# Fitting a nanobody to a toxin from Pseudomonadota

A tryptophan projects from a strand of the target, a toxin from Pseudomonadota, next to helices that carry several acidic side chains. A nanobody (VHH) modelled against this site was altered one change at a time, and each mutant was compared with the parent sequence, meaning the best design so far. All structures and outcomes came from computation, with prediction rather than experiment deciding each verdict.

Target sequence, possibly one domain of the toxin: MPANSLTSYWLTPAAQNDLEDIWLYTAERWSAAQADRYTDILEDTLERLLFMPEMARERREFDPPVRIHPSAEHLIIYRAVDSHLAILRILGAGQDWQAILRAADQ

Starting nanobody: QVQLQESGGGLVQAGGSLRLSCTTSGFTFRSSVVSWFRQAPGEEREFVGAISSDGGSTDYADSVKGRFTISRDNAKNTFYLQMNSLKTEDTAVYYCAKSYSSDPRYRPEYNFYWGQGTQVTVSS

Folding the sequences together gives this model.
């Protein structure tokens, strides 16, 4: 089956919470307008990953393996699942994201 | 927190029109794909239509094409469903939704944040 037949991306519940938290934090610290601009950058990255999902290497040190791509001050954690790109987490680049991903194990 | 709130439902005679509104807060509306669904008693929620973030692309269920129109006003964080030529089969609770997927038809259920719903009743 061709790997290039992905049709859409979707966010897991954890990634949905991550994105909502980023918007709220940014809006509280600066403004709703700044939160909008910042989350636009993150969402633009999701669209690009949908078209080129193998842009980032597969990290087999995690189980199941994931791909990790930077966007602004965050990392997009994702993997292909069937015909969809699953967005697993959106974590701050300064967080201990390796520990977070290992704790979430599957 | 993400919020969506529908308004504009009611009772209307077949052949008539209604306009639903959905006001939103707690997320970046202008960059979101947003959708309308409906649910008749005893049935699963069914897709009605969706509109792209800039309003340039719309998608509709076959059962409503040509009769329903979705629009959005990004300055007001609001989107609309204009329903014309209503039929008794259009009777349902109508929900607005924010998608967490790039596909506005995509299930499973947790990929949407849902409004509370507004009843539309079309009498013959």
């Amino acid at each position: 089956m061709p790997a290039n037949s992905l049709t859409s991306y979707w966010l897991t519940p954890a990634a949905q919470n991550d994105l909502e938290d980023i918007w709220l934090y940014t809006a509280e610290r600066w403004s709703a307008a700044q939160a909008d601009r910042y989350t636009d950058i993150l969402e633009d990255t999701l669209e690009r990953l949908l078209f080129m999902p193998e842009m980032a290497r597969e990290r087999r040190e995690f189980d199941p393996p994931v791909r990790i791509h930077p966007s602004a001050e965050h990392l997009i954690i994702y993997r292909a699942v069937d015909s969809h790109l699953a967005i697993l987490r959106i974590l701050g680049a300064g967080q201990d994201w390796q520990a977070i991903l290992r704790a979430a194990d599957q | 927190q993400v919020q969506l709130q529908e308004s504009g439902g009611g009772l209307v005679q077949a052949g008539g029109s209604l306009r639903l509104s959905c006001t939103t807060s707690g997320f970046t509306f202008r960059s979101s794909v947003v959708s309308w669904f409906r649910q008749a008693p005893g049935e699963e929620r069914e897709f009605v239509g969706a509109i792209s973030s800039d309003g340039g692309s719309t998608d509709y269920a076959d059962s409503v094409k040509g009769r329903f129109t979705i629009s959005r006003d990004n300055a007001k964080n609001t989107f609309y469903l204009q329903m014309n030529s209503l039929k008794t089969e259009d009777t349902a609770v109508y929900y607005c939704a924010k998608s967490y997927s790039s596909d506005p038809r995509y299930r499973p259920e947790y990929n949407f944040y849902w409004g509370q719903g507004t009843q539309v009743t079309v009498s013959s």

Residues are numbered sequentially along each chain, not by an antibody scheme. At the start, the nanobody's CDR3 loop lay along the target strand from Ser8 to Leu11, gathering around Trp10. Its CDR1 loop met the target's helical residues Trp23, Asp36, Thr39, Asp40 and Glu43, while framework Val2 rested against target Glu20.

## S102D

The CDR3 change S102D was predicted to destabilize the complex severely. Nanobody Ser102 had lain against target Ser8 and Tyr9, hydrogen bonding to the Tyr9 backbone through both its main chain and its hydroxyl. The mutant could not be placed reliably on the target. Aspartate is larger, charged and normally unable to donate a side-chain hydrogen bond, so it probably could not replace that hydroxyl.

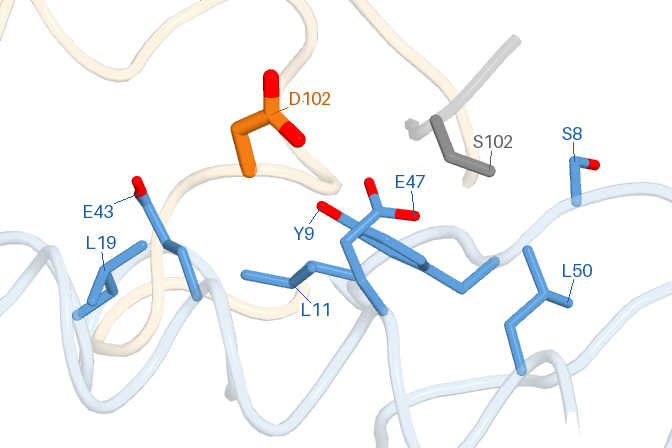
S102D laid onto the parent's pose, with the old side chain gray, the new one orange and target residues, including Ser8, Tyr9, Glu43 and Glu47, blue. In every panel, a dashed line is a polar contact in that particular model; the text goes by what most predictions agree on, which may be fewer bonds.

## Y100H

With Y100H, also in CDR3, predicted binding was far weaker. Nanobody Tyr100 had paired its backbone with target Leu11, leaned on Leu11 and Gln16, and hydrogen bonded to Glu20. No dependable arrangement emerged for histidine, whose shorter ring may have been unable to cover the same surface and reach the glutamate.

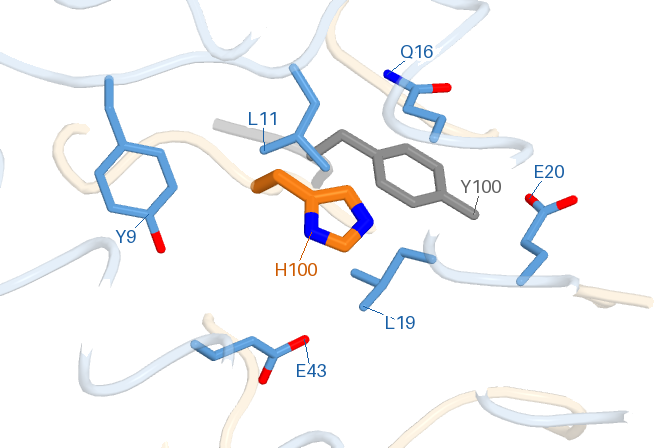
Y100H near target Leu11, Gln16, Leu19 and Glu20.

## S102F

The S102F mutant was expected to be a much weaker binder. Phenylalanine removed the hydroxyl that had bonded to the backbone of target Tyr9, and the nanobody's position became uncertain. A bulky ring was probably hard to accommodate where the main chains approached so closely.

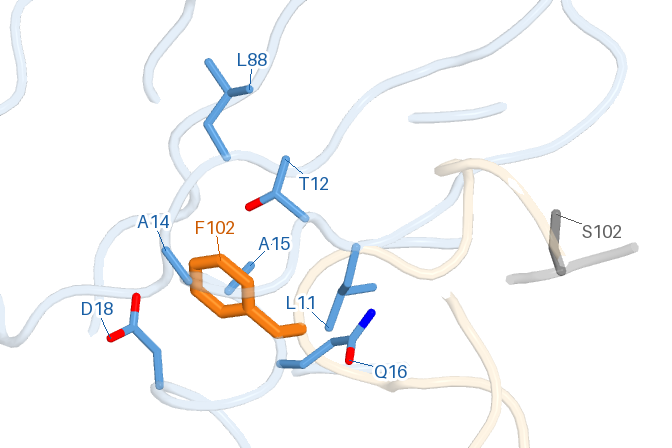
S102F superimposed on the parent's pose, with target Leu11, Thr12, Ala15 and Gln16.

## Y110N

Y110N, further along CDR3, was predicted to be tolerated, with no real gain, and was not kept. Nanobody Tyr110 had touched target Trp10 and Pro13, and its backbone had hydrogen bonded to Gln16. Asparagine made no lasting contact, but nanobody Tyr113 now packed against target Glu20 and hydrogen bonded to it, which may have offset the loss.

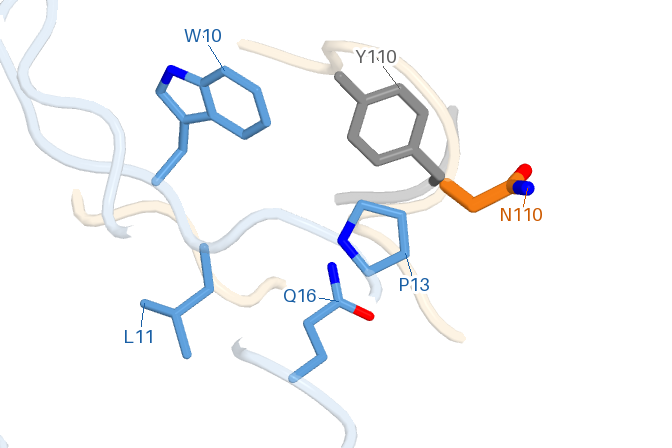
Y110N beside target Trp10, Leu11, Pro13 and Gln16.

## Y106W

Predicted binding was essentially unchanged by Y106W in CDR3, so tyrosine stayed. Both rings lay against target Trp10 and His84, and tryptophan added a hydrogen bond to His84. An added bond need not pay, since polar groups must give up water to form it.

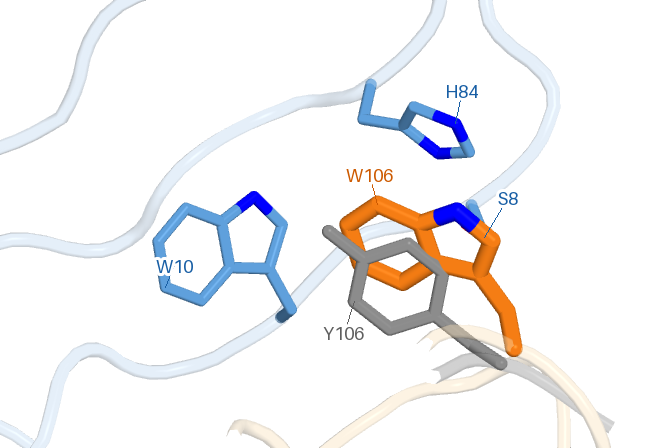
Y106W with target Ser8, Trp10 and His84.

## Y100F

Y100F was predicted to be damaging. Phenylalanine retained the ring that had rested on target Leu11 and Gln16 but lacked the hydroxyl that had reached Glu20. This suggested that the hydroxyl contributed, although the mutant complex was too uncertain to show which contacts survived.

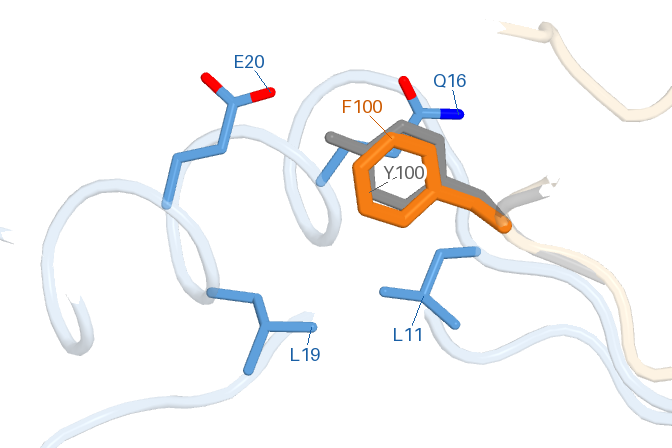
Y100F among target Leu11, Gln16, Leu19 and Glu20.

## S101N

The CDR3 mutant S101N was expected to be a weaker binder. Nanobody Ser101 had hydrogen bonded to the backbone of target Tyr9 while tucked against Trp10. Asparagine yielded no trustworthy model of the complex. Its amide can also donate hydrogen bonds, but perhaps extended too far for this space.

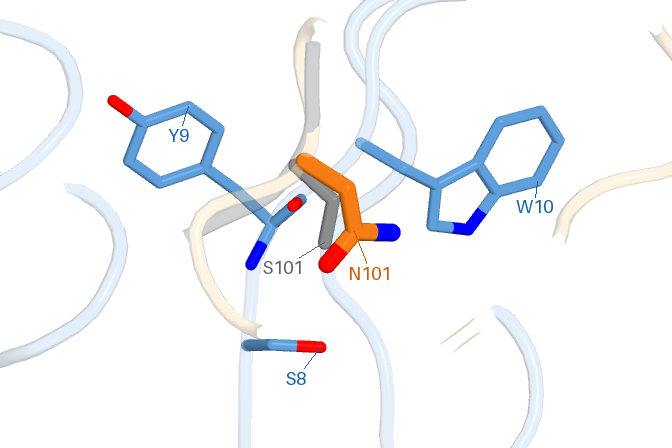
S101N next to target Ser8, Tyr9 and Trp10.

## Y110L

Y110L was predicted to stabilize the complex, and this mutant became the parent sequence. Leucine kept the hydrogen bond from the nanobody backbone to target Gln16 but gave up tyrosine's contacts with Trp10 and Pro13. The ring was evidently dispensable, although the contacts did not explain why leucine did better.

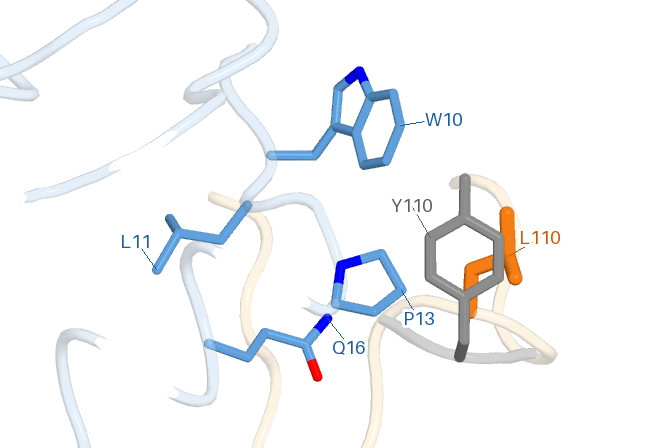
Y110L near target Trp10, Leu11, Pro13 and Gln16.

## T28S

Predicted binding was far stronger with T28S in CDR1, which joined Y110L in the parent sequence. Nanobody Thr28 had hydrogen bonded to target Trp23, Asp36 and Thr39. Serine still sat against Asp36 but bonded to Asp40 instead, and nanobody Arg30 lost its salt bridge to Asp36. Removing threonine's methyl group may have let the loop settle more comfortably against the helices. The lost polar contacts alone would have suggested the opposite outcome.

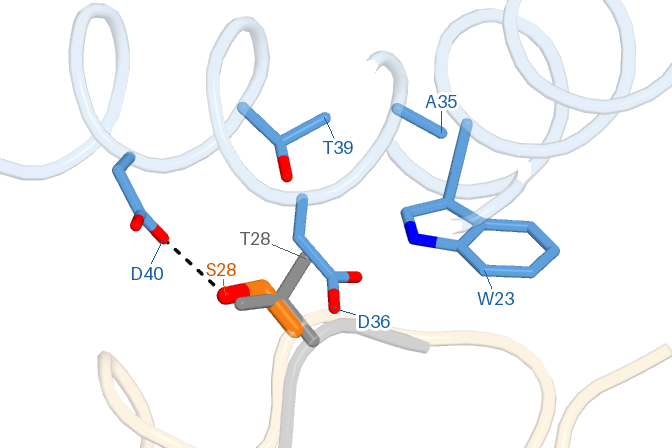
T28S with target Trp23, Asp36, Thr39 and Asp40.

## Y100N

Y100N was predicted to destabilize the complex. Asparagine preserved the backbone pairing with target Leu11 but lost the ring's packing against Leu11 and Gln16. Tyr100 showed no bond to Glu20 in this parent, so the result pointed to a role for the ring itself.

Other contacts also moved. Nanobody Ser28 lost its bond to target Asp40, and nanobody Asn111 left Trp10. Meanwhile the nanobody's Val2 backbone bonded to Glu20, its Ser28 touched Thr39 and its Arg30 touched Asp36, apparently without making up the difference.

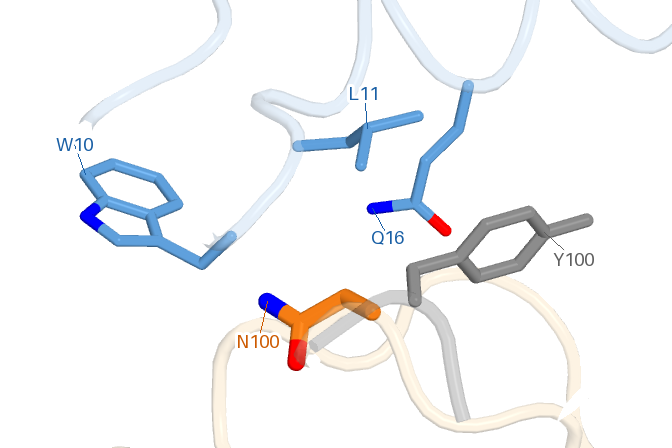
Y100N beside target Trp10, Leu11 and Gln16.

## L110D

The change L110D was predicted to be neutral, and leucine was retained. Aspartate made the same backbone hydrogen bond to target Gln16. Because neither side chain engaged the target, the earlier benefit of leucine was unlikely to have come from hydrophobic contact across the interface.

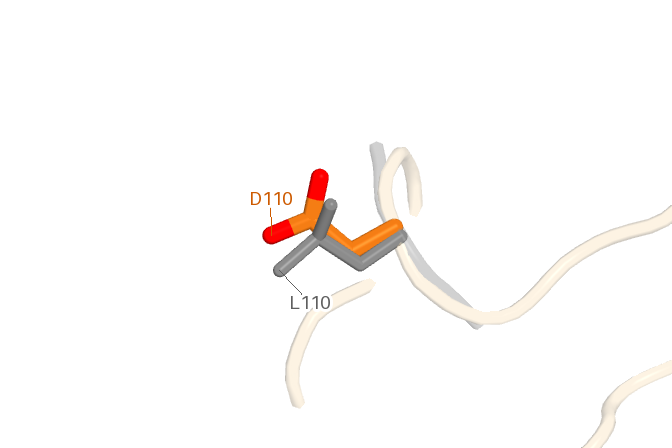
L110D, with no target residue near enough to be drawn.

## S102E

S102E was predicted to be highly damaging. The parent's serine still gripped the backbone of target Tyr9, whereas the glutamate mutant found no convincing placement. Nearby target Glu43 and Glu47 might repel an acid, but uncharged phenylalanine had also fared badly. Greater size and the missing hydroxyl offered an explanation common to all three replacements.

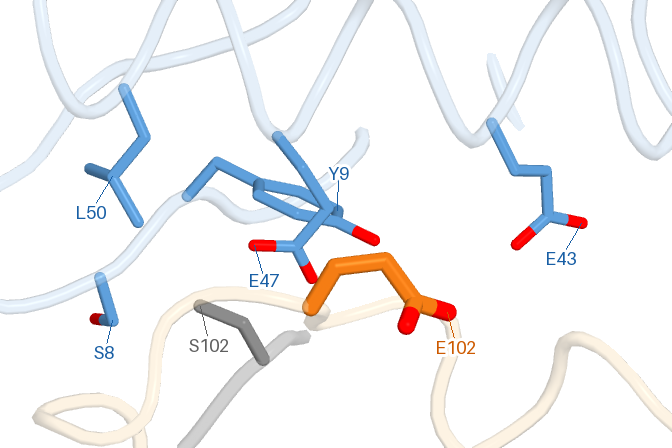
S102E laid onto the parent's pose, with target Ser8, Tyr9, Glu43 and Glu47.

## S101L

With S101L, the nanobody was expected to be a much weaker binder. Leucine could not reproduce serine's hydrogen bond to the backbone of target Tyr9, and the complex was no longer modelled with confidence. Together with the asparagine result, this suggested that the space beside target Trp10 suited a small polar side chain.

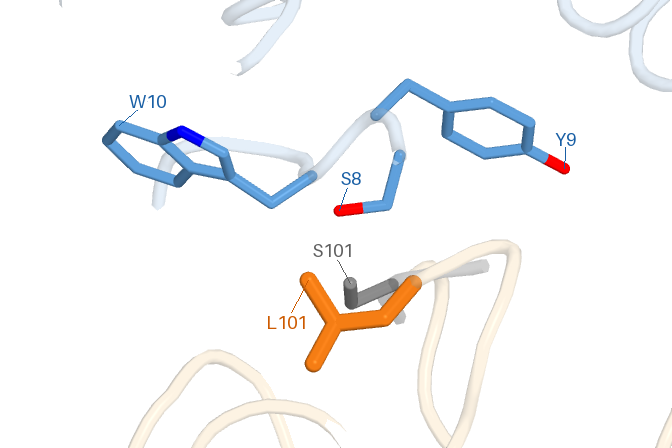
S101L alongside target Ser8, Tyr9 and Trp10.

## R107L

Predicted binding was weaker after the CDR3 change R107L. Nanobody Arg107 had only grazed target Trp10, and leucine made no persistent contact. So small a difference hardly accounted for the outcome, and an effect on the loop's own shape remained a possibility.

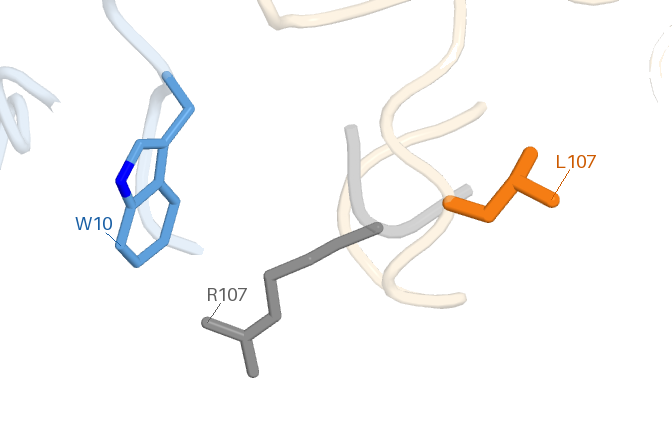
R107L near target Trp10.

## F112Y

F112Y, near the end of CDR3, was predicted to be advantageous and was carried into the parent sequence. Neither phenylalanine nor tyrosine consistently touched the target, so the contacts gave no reason for the gain. The added hydroxyl may have acted within the nanobody.

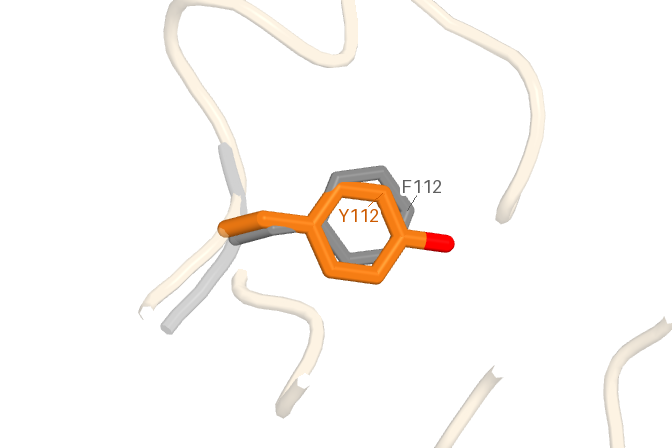
F112Y, with no target residue within drawing distance.

## Y106F

The Y106F mutant was expected to bind about as well as the parent sequence and was not adopted. Phenylalanine maintained the packing against target Trp10 and His84. Since tyrosine, tryptophan and phenylalanine all served, an aromatic surface seemed sufficient here, with or without a polar group.

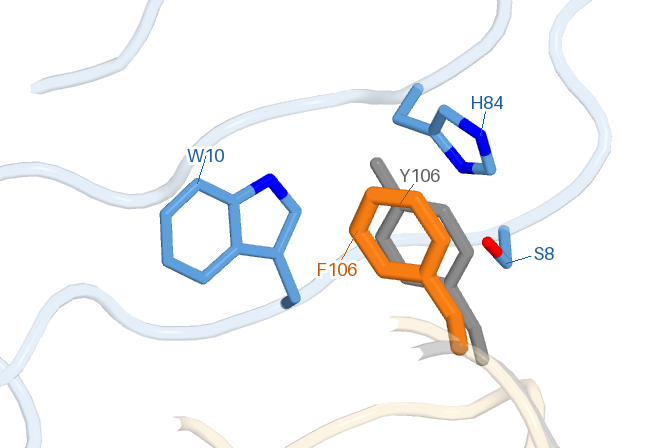
Y106F beside target Ser8, Trp10 and His84.

## F27R

F27R in CDR1 was predicted to destabilize the complex greatly. Nanobody Phe27 had merely brushed target Trp23. Arginine lay against Trp23 and Asp36, formed salt bridges with Asp36 and Asp40, and hydrogen bonded to Thr39. The nanobody shifted, bringing its Phe29 against target Leu19, Trp23 and Thr39.

In the new position, nanobody Ser28 no longer touched target Asp36, its Ser31 lost the bond to Asp40, and its Leu110 backbone lost the bond to Gln16. Matching charges locally may therefore have cost the better overall fit of both loops.

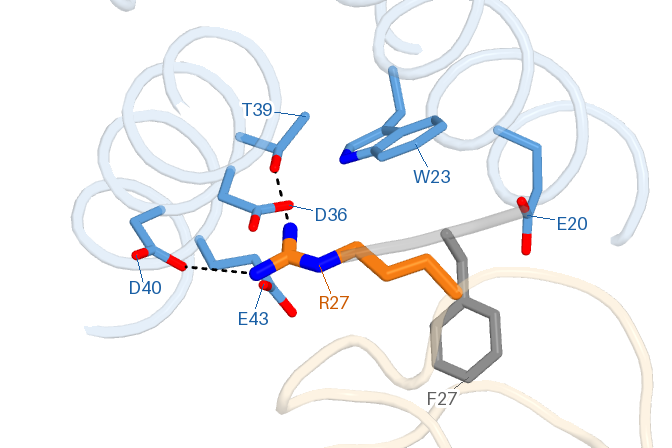
F27R among target Trp23, Asp36, Thr39 and Asp40.

## N111Q

Predicted binding was much weaker for N111Q in CDR3. Like asparagine, glutamine rested against target Trp10, and it added a hydrogen bond to the backbone of Leu11. Nanobody Tyr113 also gained packing and a hydrogen bond with target Glu20. These gains left the outcome unexplained, though the longer side chain might have strained the loop.

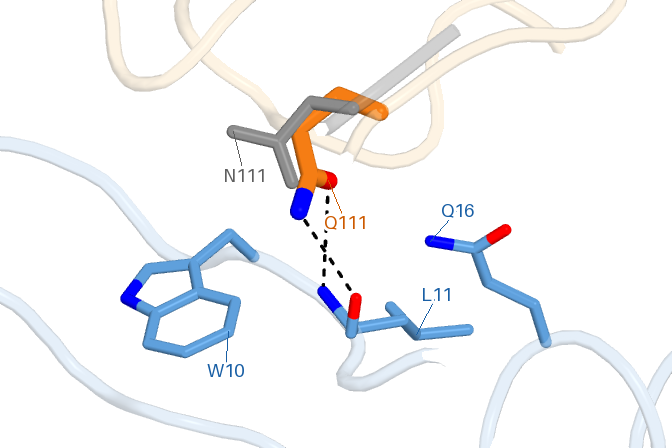
N111Q with target Trp10, Leu11 and Gln16.

## T28S+Y110L+F112Y

The best design combined T28S+Y110L+F112Y. It was expected to be a far stronger binder than the starting nanobody, and its interface was modelled with confidence.

Final nanobody: QVQLQESGGGLVQAGGSLRLSCTTSGFSFRSSVVSWFRQAPGEEREFVGAISSDGGSTDYADSVKGRFTISRDNAKNTFYLQMNSLKTEDTAVYYCAKSYSSDPRYRPELNYYWGQGTQVTVSS

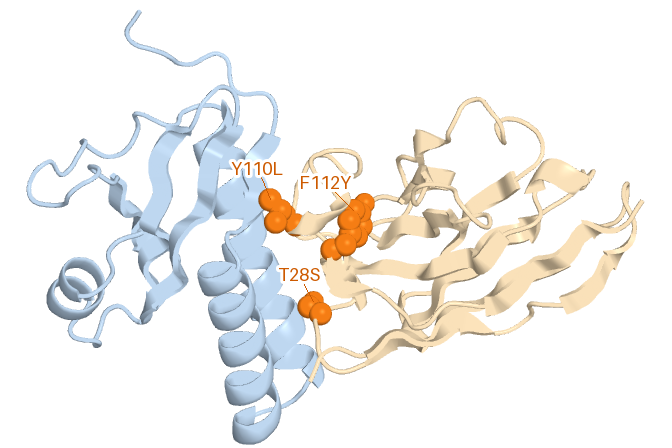
The whole final complex, with the target pale blue, the nanobody pale orange and the side chains of T28S+Y110L+F112Y as orange spheres.

## What this target wants from a binder

The predictions favored a CDR3 that paired its backbone with target Tyr9 and Leu11. On the nanobody, this meant tyrosine at 100, apparently for both its ring and its hydroxyl, and small, hydrogen-bonding serines at 101 and 102. Around target Trp10, any of the three aromatic residues tried served at nanobody position 106, while asparagine was strongly preferred to glutamine at 111. Leucine or aspartate suited 110, where only the backbone met the target. Nanobody Arg107 and Tyr112 were favored despite little or no direct contact.

Against the acidic helical surface, the predictions favored serine over threonine at nanobody position 28, beside target Asp36. Nanobody Arg30 and Ser31 held target Asp40, and Val2 met Glu20, although these positions were never varied.

The changes predicted to be most damaging were bulky or acidic side chains at 102, leucine at 101, histidine at 100, glutamine at 111 and arginine at 27. The last two both made new contacts, so the models appeared to reward preserving the fit of the loops more than reaching for additional bonds.